Researcher: The target is limonene hydroxylase from Pseudomonadota.

Target sequence: MVGGSNVAFYKQLKAAGINLKKQTLMTISVTEDEIVGIGGENIAGAYACMKYFQSLDNPNNKAFVAAFKKMFGEKSVIGDVTQAAYLGPWLWKLTVEKAGSFDIDKIAVASGGVVFDKAPEGYVRIHNTNHHLWSRTRIGLAQEDGQFKVVYETPDLIEPNPFPVGYQ

Starting binder sequence: QLVLSDNPEVYLRYFEFMLEITGGAEEFYASLSEEQFEEFLPLFFTEEDPALKEGLRRGWRAFKEKWRRNQ

Predicted starting complex, target first:
């Protein structure tokens, strides 16, 4: 996930004359939220790898985006972390219903394998042992308007690994 | 029917479990006002889910108070 220090860094790159559109594939950990501060014109042409992009073209995401903007304003944007926050209460509801209890030990046991197929990112499933989500990974190409064009999506769900070896 | 506990730590523990499942949403939930949180709830719950809704509300309030103290 990304924070405010990345915003300053990307503005400095643009001011220094670095043209991201001419670079070999650049990967970033910047979401739509950070791009508001960076400016879309300063980061266009960079690639991000996320589970979710606001621009996903499916009915569940369109409904989620509309509801979020009604609550937080029409100019608001929705990044990967925000969509993850939206999933939380759905997954909690499903896991408590499966457990039949608010007892955390029963919920932890019941949660493995729980599916939510109406998520804005699409179908997700809770991993049996590490409690993270099986989900698709996507690559988005940053646009000048501060949104991403999704250019790749994994054909299958990706096993969550909270401590991946060889990444970053 | 789910039975609500009088022990507030029950709700905090499973709210924190929910955050573990989704990863990285702590600041989002800490930033919600009471009004925003209440507008958020109908996205997830119907009138037939009163215990689930109340459990989440109690967990969120406990989490937000814990977050405030640690800032």
């Amino acid at each position: 996930m990304v924070g405010g220090s990345n915003v300053a860094f990307y503005k400095q790159l643009k001011a220094a004359g670095i043209n991201l559109k001419k670079q070999t594939l650049m990967t970033i950990s910047v979401t739509e939220d950070e791009i508001v501060g960076i400016g879309g014109e300063n980061i266009a042409g960079a690639y991000a790898c996320m589970k979710y992009f606001q621009s996903l073209d499916n009915p569940n995401n369109k409904a989620f985006v509309a509801a979020f903007k009604k609550m937080f304003g029409e100019k608001s944007v929705i990044g990967d972390v925000t969509q993850a926050a939206y999933l939380g209460p759905w997954l909690w509801k499903l896991t408590v219903e499966k457990a039949g209890s608010f007892d955390i030990d029963k919920i932890a046991v019941a949660s493995g394998g729980v599916v939510f197929d109406k998520a804005p990112e699409g179908y997700v499933r809770i991993h049996n042992t590490n409690h993270h989500l099986w989900s698709r990974t996507r690559i988005g190409l940053a646009q000048e308007d501060g949104q991403f064009k999704v250019v790749y999506e994994t054909p299958d769900l990706i096993e969550p690994n909270p401590f991946p070896v060889g990444y970053q | 029917q789910l039975v609500l506990s009088d022990n507030p730590e029950v709700y905090l523990r499973y709210f924190e479990f929910m955050l573990e499942i989704t990863g990285g949403a702590e600041e989002f939930y800490a930033s919600l006002s009471e009004e925003q949180f209440e507008e958020f709830l109908p996205l997830f719950f119907t009138e037939e889910d009163p215990a689930l809704k109340e459990g989440l509300r109690r967990g969120w309030r406990a989490f937000k108070e814990k977050w405030r103290r640690n800032q």

Modeller: All structures and effects on binding described here are computed predictions, not laboratory measurements.

Researcher: What does V10L, in the binder's first helix, do?

Modeller: Predicted affinity is about the same, so the starting design remains the current lead. V10 rests against the target's F102, whereas L10 meets its F72 in a shifted pose. The binder's Y14 gains a hydrogen bond to the backbone of target T82 and contact with A85, while binder T22 reaches target W90, all without a net benefit.

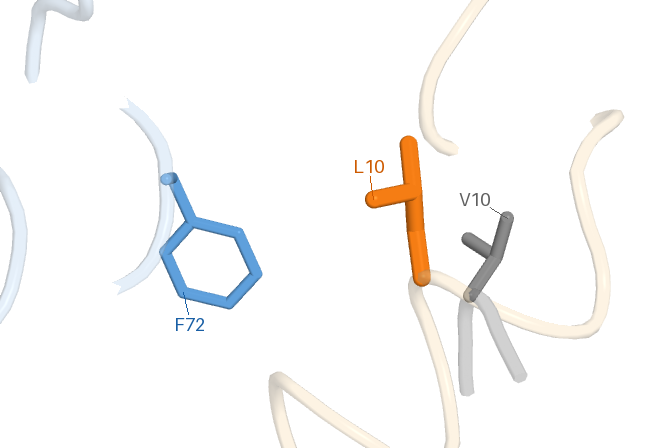
V10L near target F72, with the old binder laid onto the new pose, the old side chain gray, the new one orange and the target residue blue. Each close-up shows one of several predicted models, with close polar atoms joined by dashes; the text counts only contacts that most of the models share.

Researcher: How about L2Q in the opening loop together with F17T in helix 1?

Modeller: This design is a comparable predicted binder, and neither swap is kept. Q2 holds on to target F102 but gives up V96 and G100. F17 spans the target's I104, I107, A108, S111 and H131, while the small threonine only grazes I104. New contacts may compensate: binder F40 with target A85, and binder L52 with target F102.

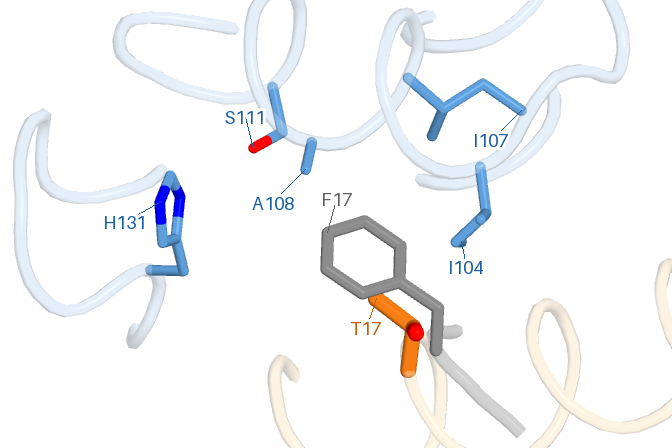
F17T beside target I104, I107, A108, S111 and H131.

Researcher: And F44I in helix 3 with L52Y in helix 4?

Modeller: The pair is expected to reduce affinity. In the current lead, F44 lies against target Y86, P89 and W90, and L52 against target K93, V96 and E97. The variant cannot be placed reliably, so its contacts are unknown. Either losing one aromatic ring or having to accommodate another could be responsible.

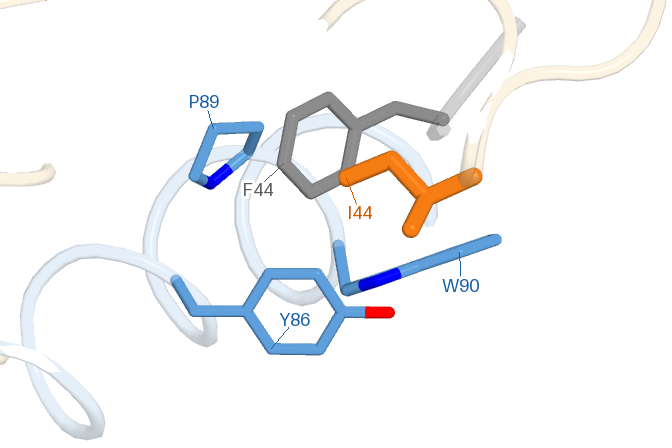
F44I laid onto the earlier design's pose, with target Y86, P89 and W90.

Researcher: What happens with Y29F in helix 2 plus L52H?

Modeller: Predicted affinity is lower. Y29 touches target A85 and P89 and hydrogen-bonds to the A85 backbone. Phenylalanine lacks the hydroxyl for that bond, and histidine puts a polar ring where leucine meets target V96. Both are plausible costs, but the new pose is uncertain and the swaps cannot be separated.

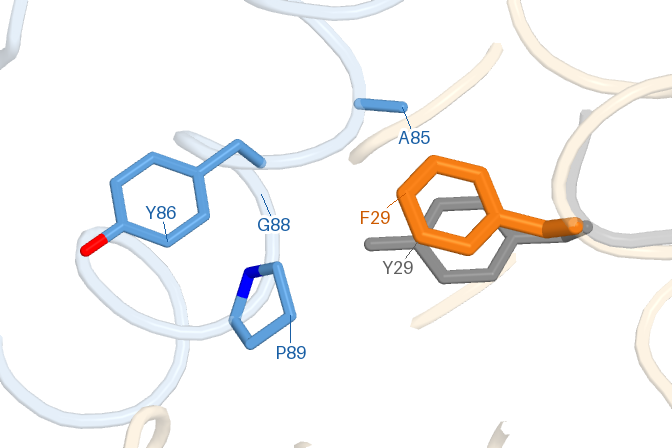
Y29F laid onto the earlier design's pose, with target A85, Y86, G88 and P89.

Researcher: What about R13P and T22I, both in helix 1?

Modeller: This is a far better predicted binder, and it becomes the current lead. P13 touches target I104, as the arginine does. I22 keeps threonine's contacts with target A84 and L87 and adds G88. Replacing a hydroxyl with hydrocarbon may suit that nonpolar patch, and removing a charge beside I104 may help too, but neither swap can be credited alone.

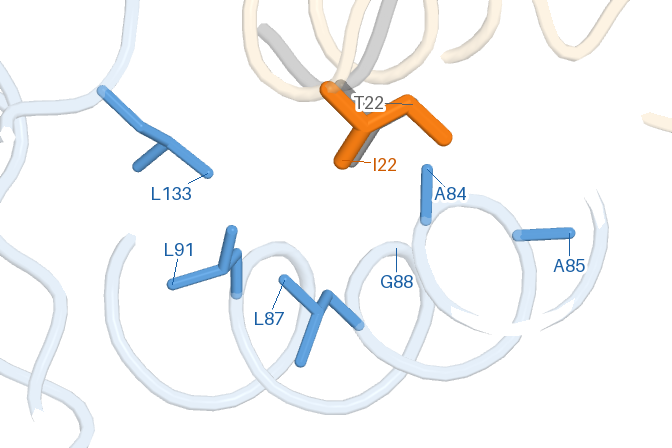
T22I among target A84, A85, L87, G88, L91 and L133.

Researcher: On that new background, what do L4I in the opening loop and E39L in helix 3 do?

Modeller: They are computed to be strongly unfavorable. The binder adopts a different pose, in which position 4 loses target F102 and finds no lasting partner. Position 39, previously just brushing target M71, now meets F102. The added nonpolar side chain might encourage this other arrangement.

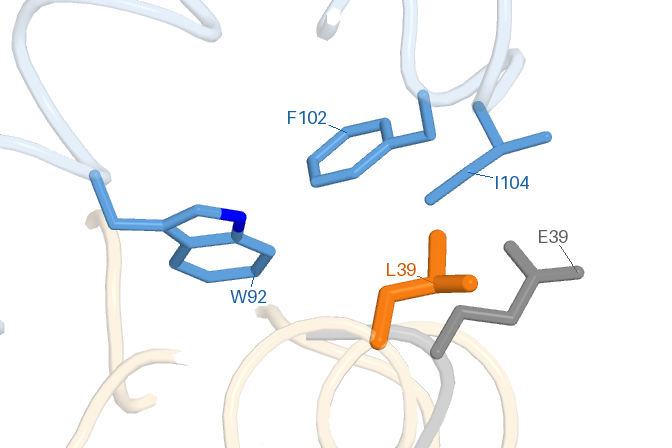
E39L with target W92, F102 and I104, the old binder laid onto the new pose.

Researcher: And E39K by itself?

Modeller: That makes a poorer predicted binder. Lysine lies against target F72 in place of the glancing contact with M71. Binder F28, F40 and L43 gain contacts with target T82, A85 and A67, respectively. However, the current lead's hydrogen bond from its F44 backbone to target K93 disappears, which may outweigh those gains.

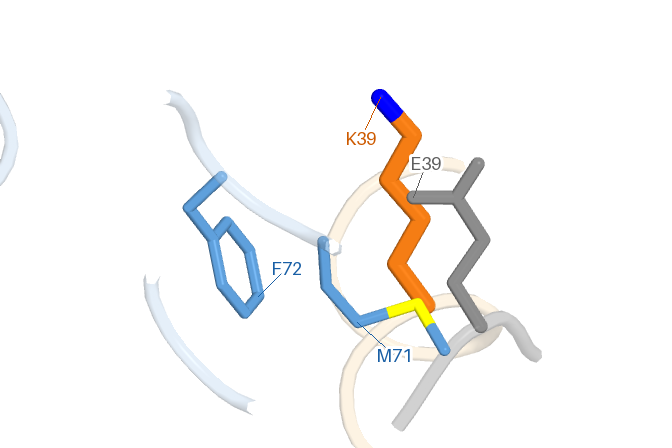
E39K beside target M71 and F72.

Researcher: What does D49N do in the loop before helix 4?

Modeller: It is expected to reduce affinity greatly. D49 forms a salt bridge with target K93, although it also sits near the like-charged E97. Asparagine has a similar size but no charge, and the variant has no dependable pose. This suggests that attraction to K93 matters more than relief from E97.

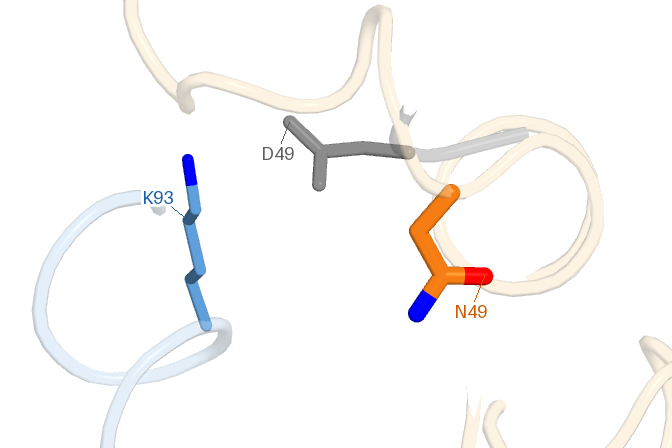
D49N laid onto the earlier design's pose, with target K93.

Researcher: How does G55L in helix 4 fare?

Modeller: It is computed to be roughly neutral, so the current lead stays. Leucine settles against target W92 and F102, which glycine hardly reaches. Binder Y14 gains a hydrogen bond to the F102 backbone, and binder F40 meets target A85. Meanwhile, binder L2 loses target V96 and S101, and binder L4 loses F102, so gains and losses may cancel.

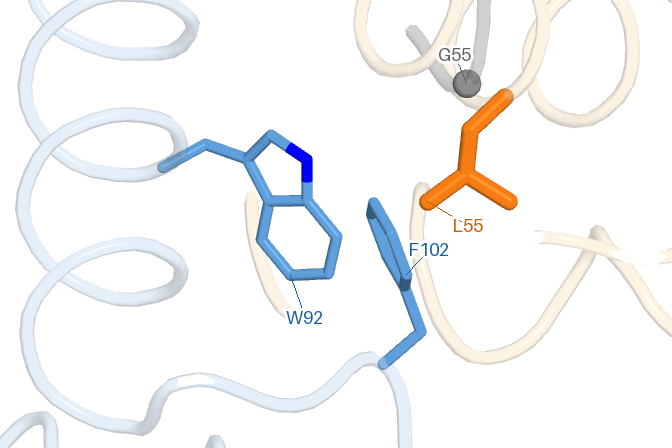
G55L beside target W92 and F102.

Researcher: What about M18L in helix 1?

Modeller: Predicted affinity is lower. Methionine lies across target G88, P89 and W92, while leucine misses P89. Binder I21 picks up target H131, but the bond between the binder's F44 backbone and target K93 is lost. A flexible, unbranched chain may follow this helix surface better than a branched one.

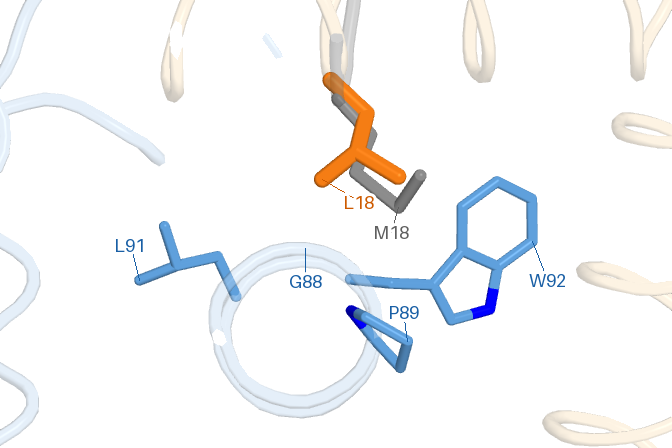
M18L with target G88, P89, L91 and W92.

Researcher: And A51E in helix 4?

Modeller: The result is a much poorer predicted binder. Alanine only skims target F102, and the glutamate variant cannot be positioned with confidence, so contacts explain little. A larger, charged group may be hard to accommodate near that aromatic ring.

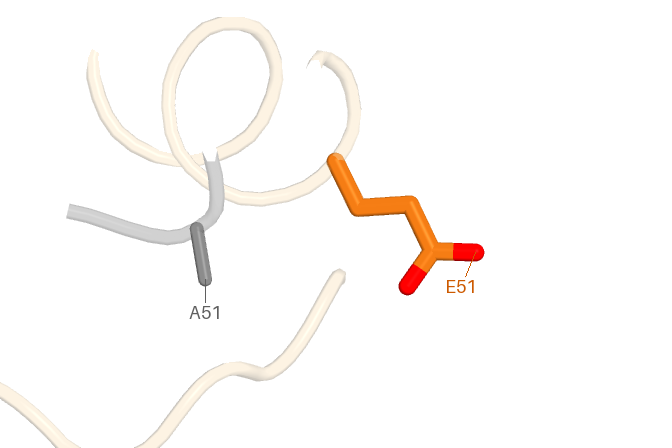
A51E laid onto the earlier design's pose, with no target residue close enough to be drawn.

Researcher: What happens with L2R?

Modeller: The swap is computed to be unfavorable. Leucine covers target V96, G100, S101 and F102, but arginine retains only F102. Binder F45 and L52 gain target P89 and F102, respectively, while binder F44 loses its bond to target K93. The design containing L2Q sheds similar contacts at no net cost, so the charge or the lost bond may be the difference.

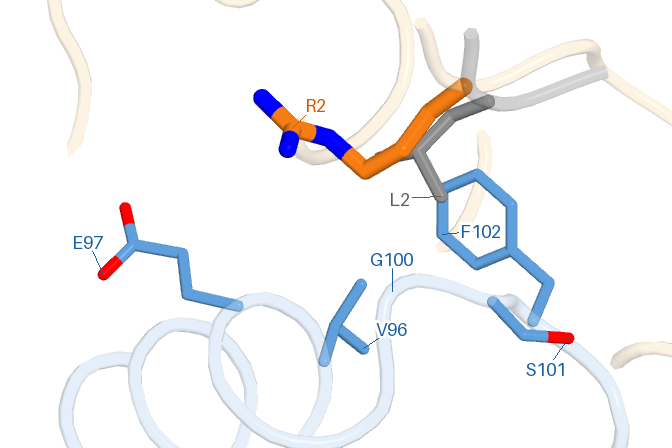
L2R near target V96, E97, G100, S101 and F102.

Researcher: How about L2E combined with L52Q?

Modeller: Predicted affinity is far lower. In the current lead, L2 covers the target's V96 and the loop around F102, and L52 lies along its W92, K93, V96 and E97. Neither polar replacement keeps a consistent contact, and the binder sits differently. Losing nonpolar cover around V96 is a plausible cause, though each swap's share is unknown.

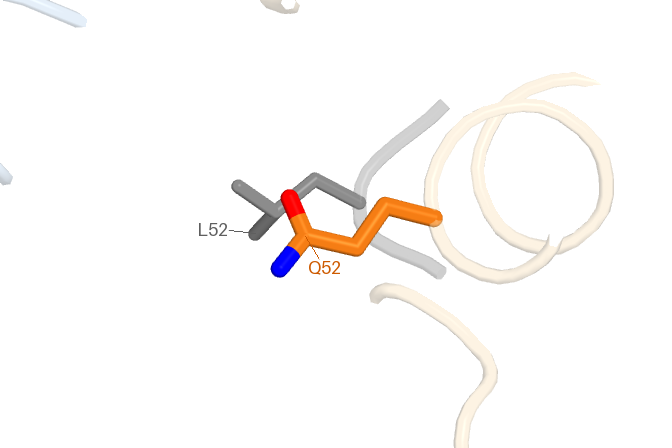
L52Q with the old binder laid onto the new pose and no target residue near enough to be drawn.

Researcher: What if L4V accompanies M18L?

Modeller: Together they are expected to reduce affinity sharply. L18 again misses target P89, the binder's F44 again loses its bond to target K93, and the shorter V4 no longer holds target F102. Since M18L alone costs less, shortening position 4 appears to add to the penalty here.

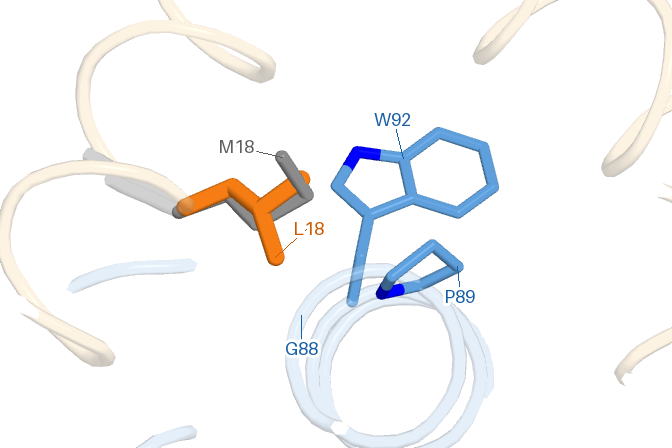
M18L in the paired design, with target G88, P89 and W92.

Researcher: And M18H alone?

Modeller: That design is a poorer predicted binder. Histidine keeps target W92 but loses G88 and P89. As with leucine, binder I21 gains target H131 and the F44 backbone bond to target K93 goes. Both replacements point to methionine's shape and flexibility as the better fit.

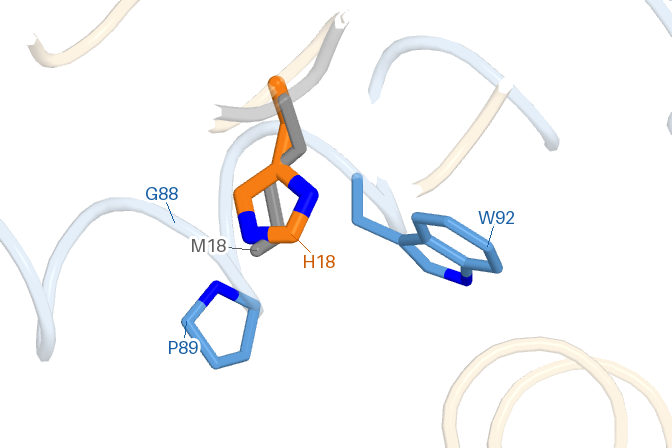
M18H beside target G88, P89 and W92.

Researcher: What do F44M and, in helix 4, L56E do together?

Modeller: The combination is computed to be highly unfavorable. M44 keeps target Y86 and W90 but loses P89 and the backbone bond to K93. E56 still touches target P89 and W92, now placing a charge against rings that leucine covers with hydrocarbon. Either change could be costly, despite new contacts from binder F28 to target T82 and from binder F40 to target A85 and Y86.

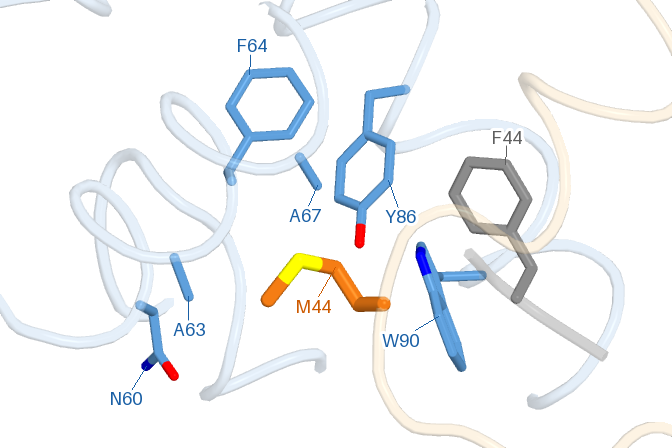
F44M with target residues including F64, A67, Y86 and W90, the old binder laid onto the new pose.

Researcher: How does Y29I compare?

Modeller: Its predicted affinity is much lower. Isoleucine still touches target A85 but cannot hydrogen-bond to its backbone. This single swap suggests that tyrosine's reach and hydroxyl matter, which also fits the earlier design containing Y29F.

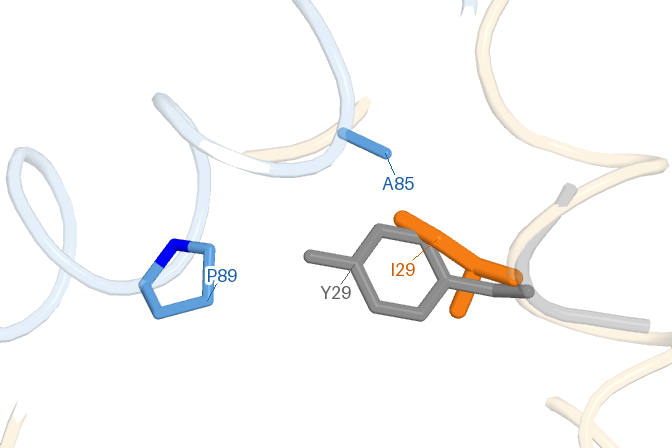
Y29I beside target A85 and P89.

Researcher: What about D49E?

Modeller: It is expected to enhance affinity greatly, and this design becomes the current lead. Glutamate keeps the salt bridge to target K93 and remains near E97, while binder L32 gains contact with target F72. The longer side chain may allow better salt bridge geometry, though the contacts alone do not explain so large a gain.

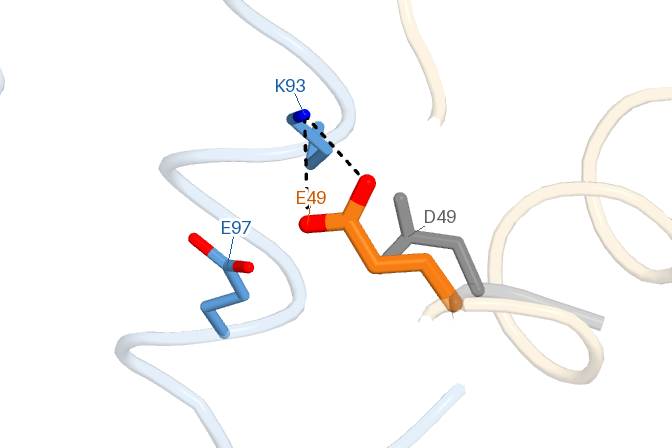
D49E with target K93 and E97.

Researcher: And Y14S in helix 1?

Modeller: Predicted affinity is higher, so the swap is carried forward. Tyrosine rests against target W92, F102 and I107, whereas serine makes a hydrogen bond to W92. Binder V10 also gains contact with F102. A small polar group may satisfy the tryptophan's ring NH while leaving its neighbors room to settle.

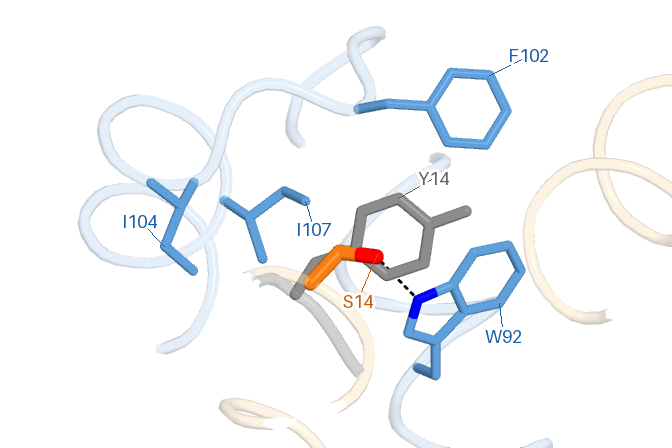
Y14S among target W92, F102, I104 and I107.

Researcher: Which design comes out best overall?

Modeller: The one carrying R13P, Y14S, T22I and D49E. It is a far better predicted binder than the start, with a confidently modelled interface.

Its sequence is: QLVLSDNPEVYLPSFEFMLEIIGGAEEFYASLSEEQFEEFLPLFFTEEEPALKEGLRRGWRAFKEKWRRNQ

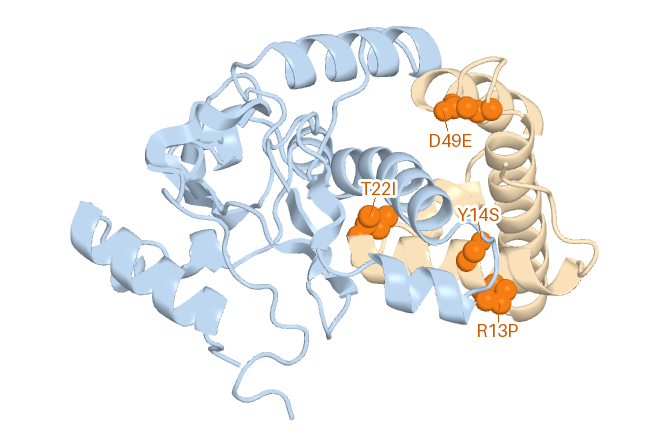
The whole final complex, with the target pale blue, the binder pale orange and the side chains that differ from the start as orange spheres.

Researcher: So what does this target want from a binder?

Modeller: The predictions favor nonpolar cover along the target helix running through A84 to V96. On the binder, that means flexible methionine at 18, phenylalanine at 44, leucines at 52 and 56, and isoleucine at 22, which arrives with proline at 13. Of these, only position 18 is examined by single swaps. Leucines at 2 and 4 extend the cover to the target's F102 loop. Binder F17 also makes broad contact, though its replacement alongside L2Q is tolerated.

They also favor a few well-placed polar groups: tyrosine at 29 for the backbone of target A85, serine at 14 for target W92, and an acid at 49, preferably glutamate, for target K93. The bond from the binder's F44 backbone to K93 seems worth preserving, since its loss recurs among poorer predicted binders.

The predictions argue against neutralizing position 49, putting lysine at 39, or introducing charge at 2 or 51. Less directly, paired swaps argue against shortening position 4 and placing polar side chains at 52 or 56. Extra contacts alone are not expected to enhance affinity when they come at the expense of existing ones.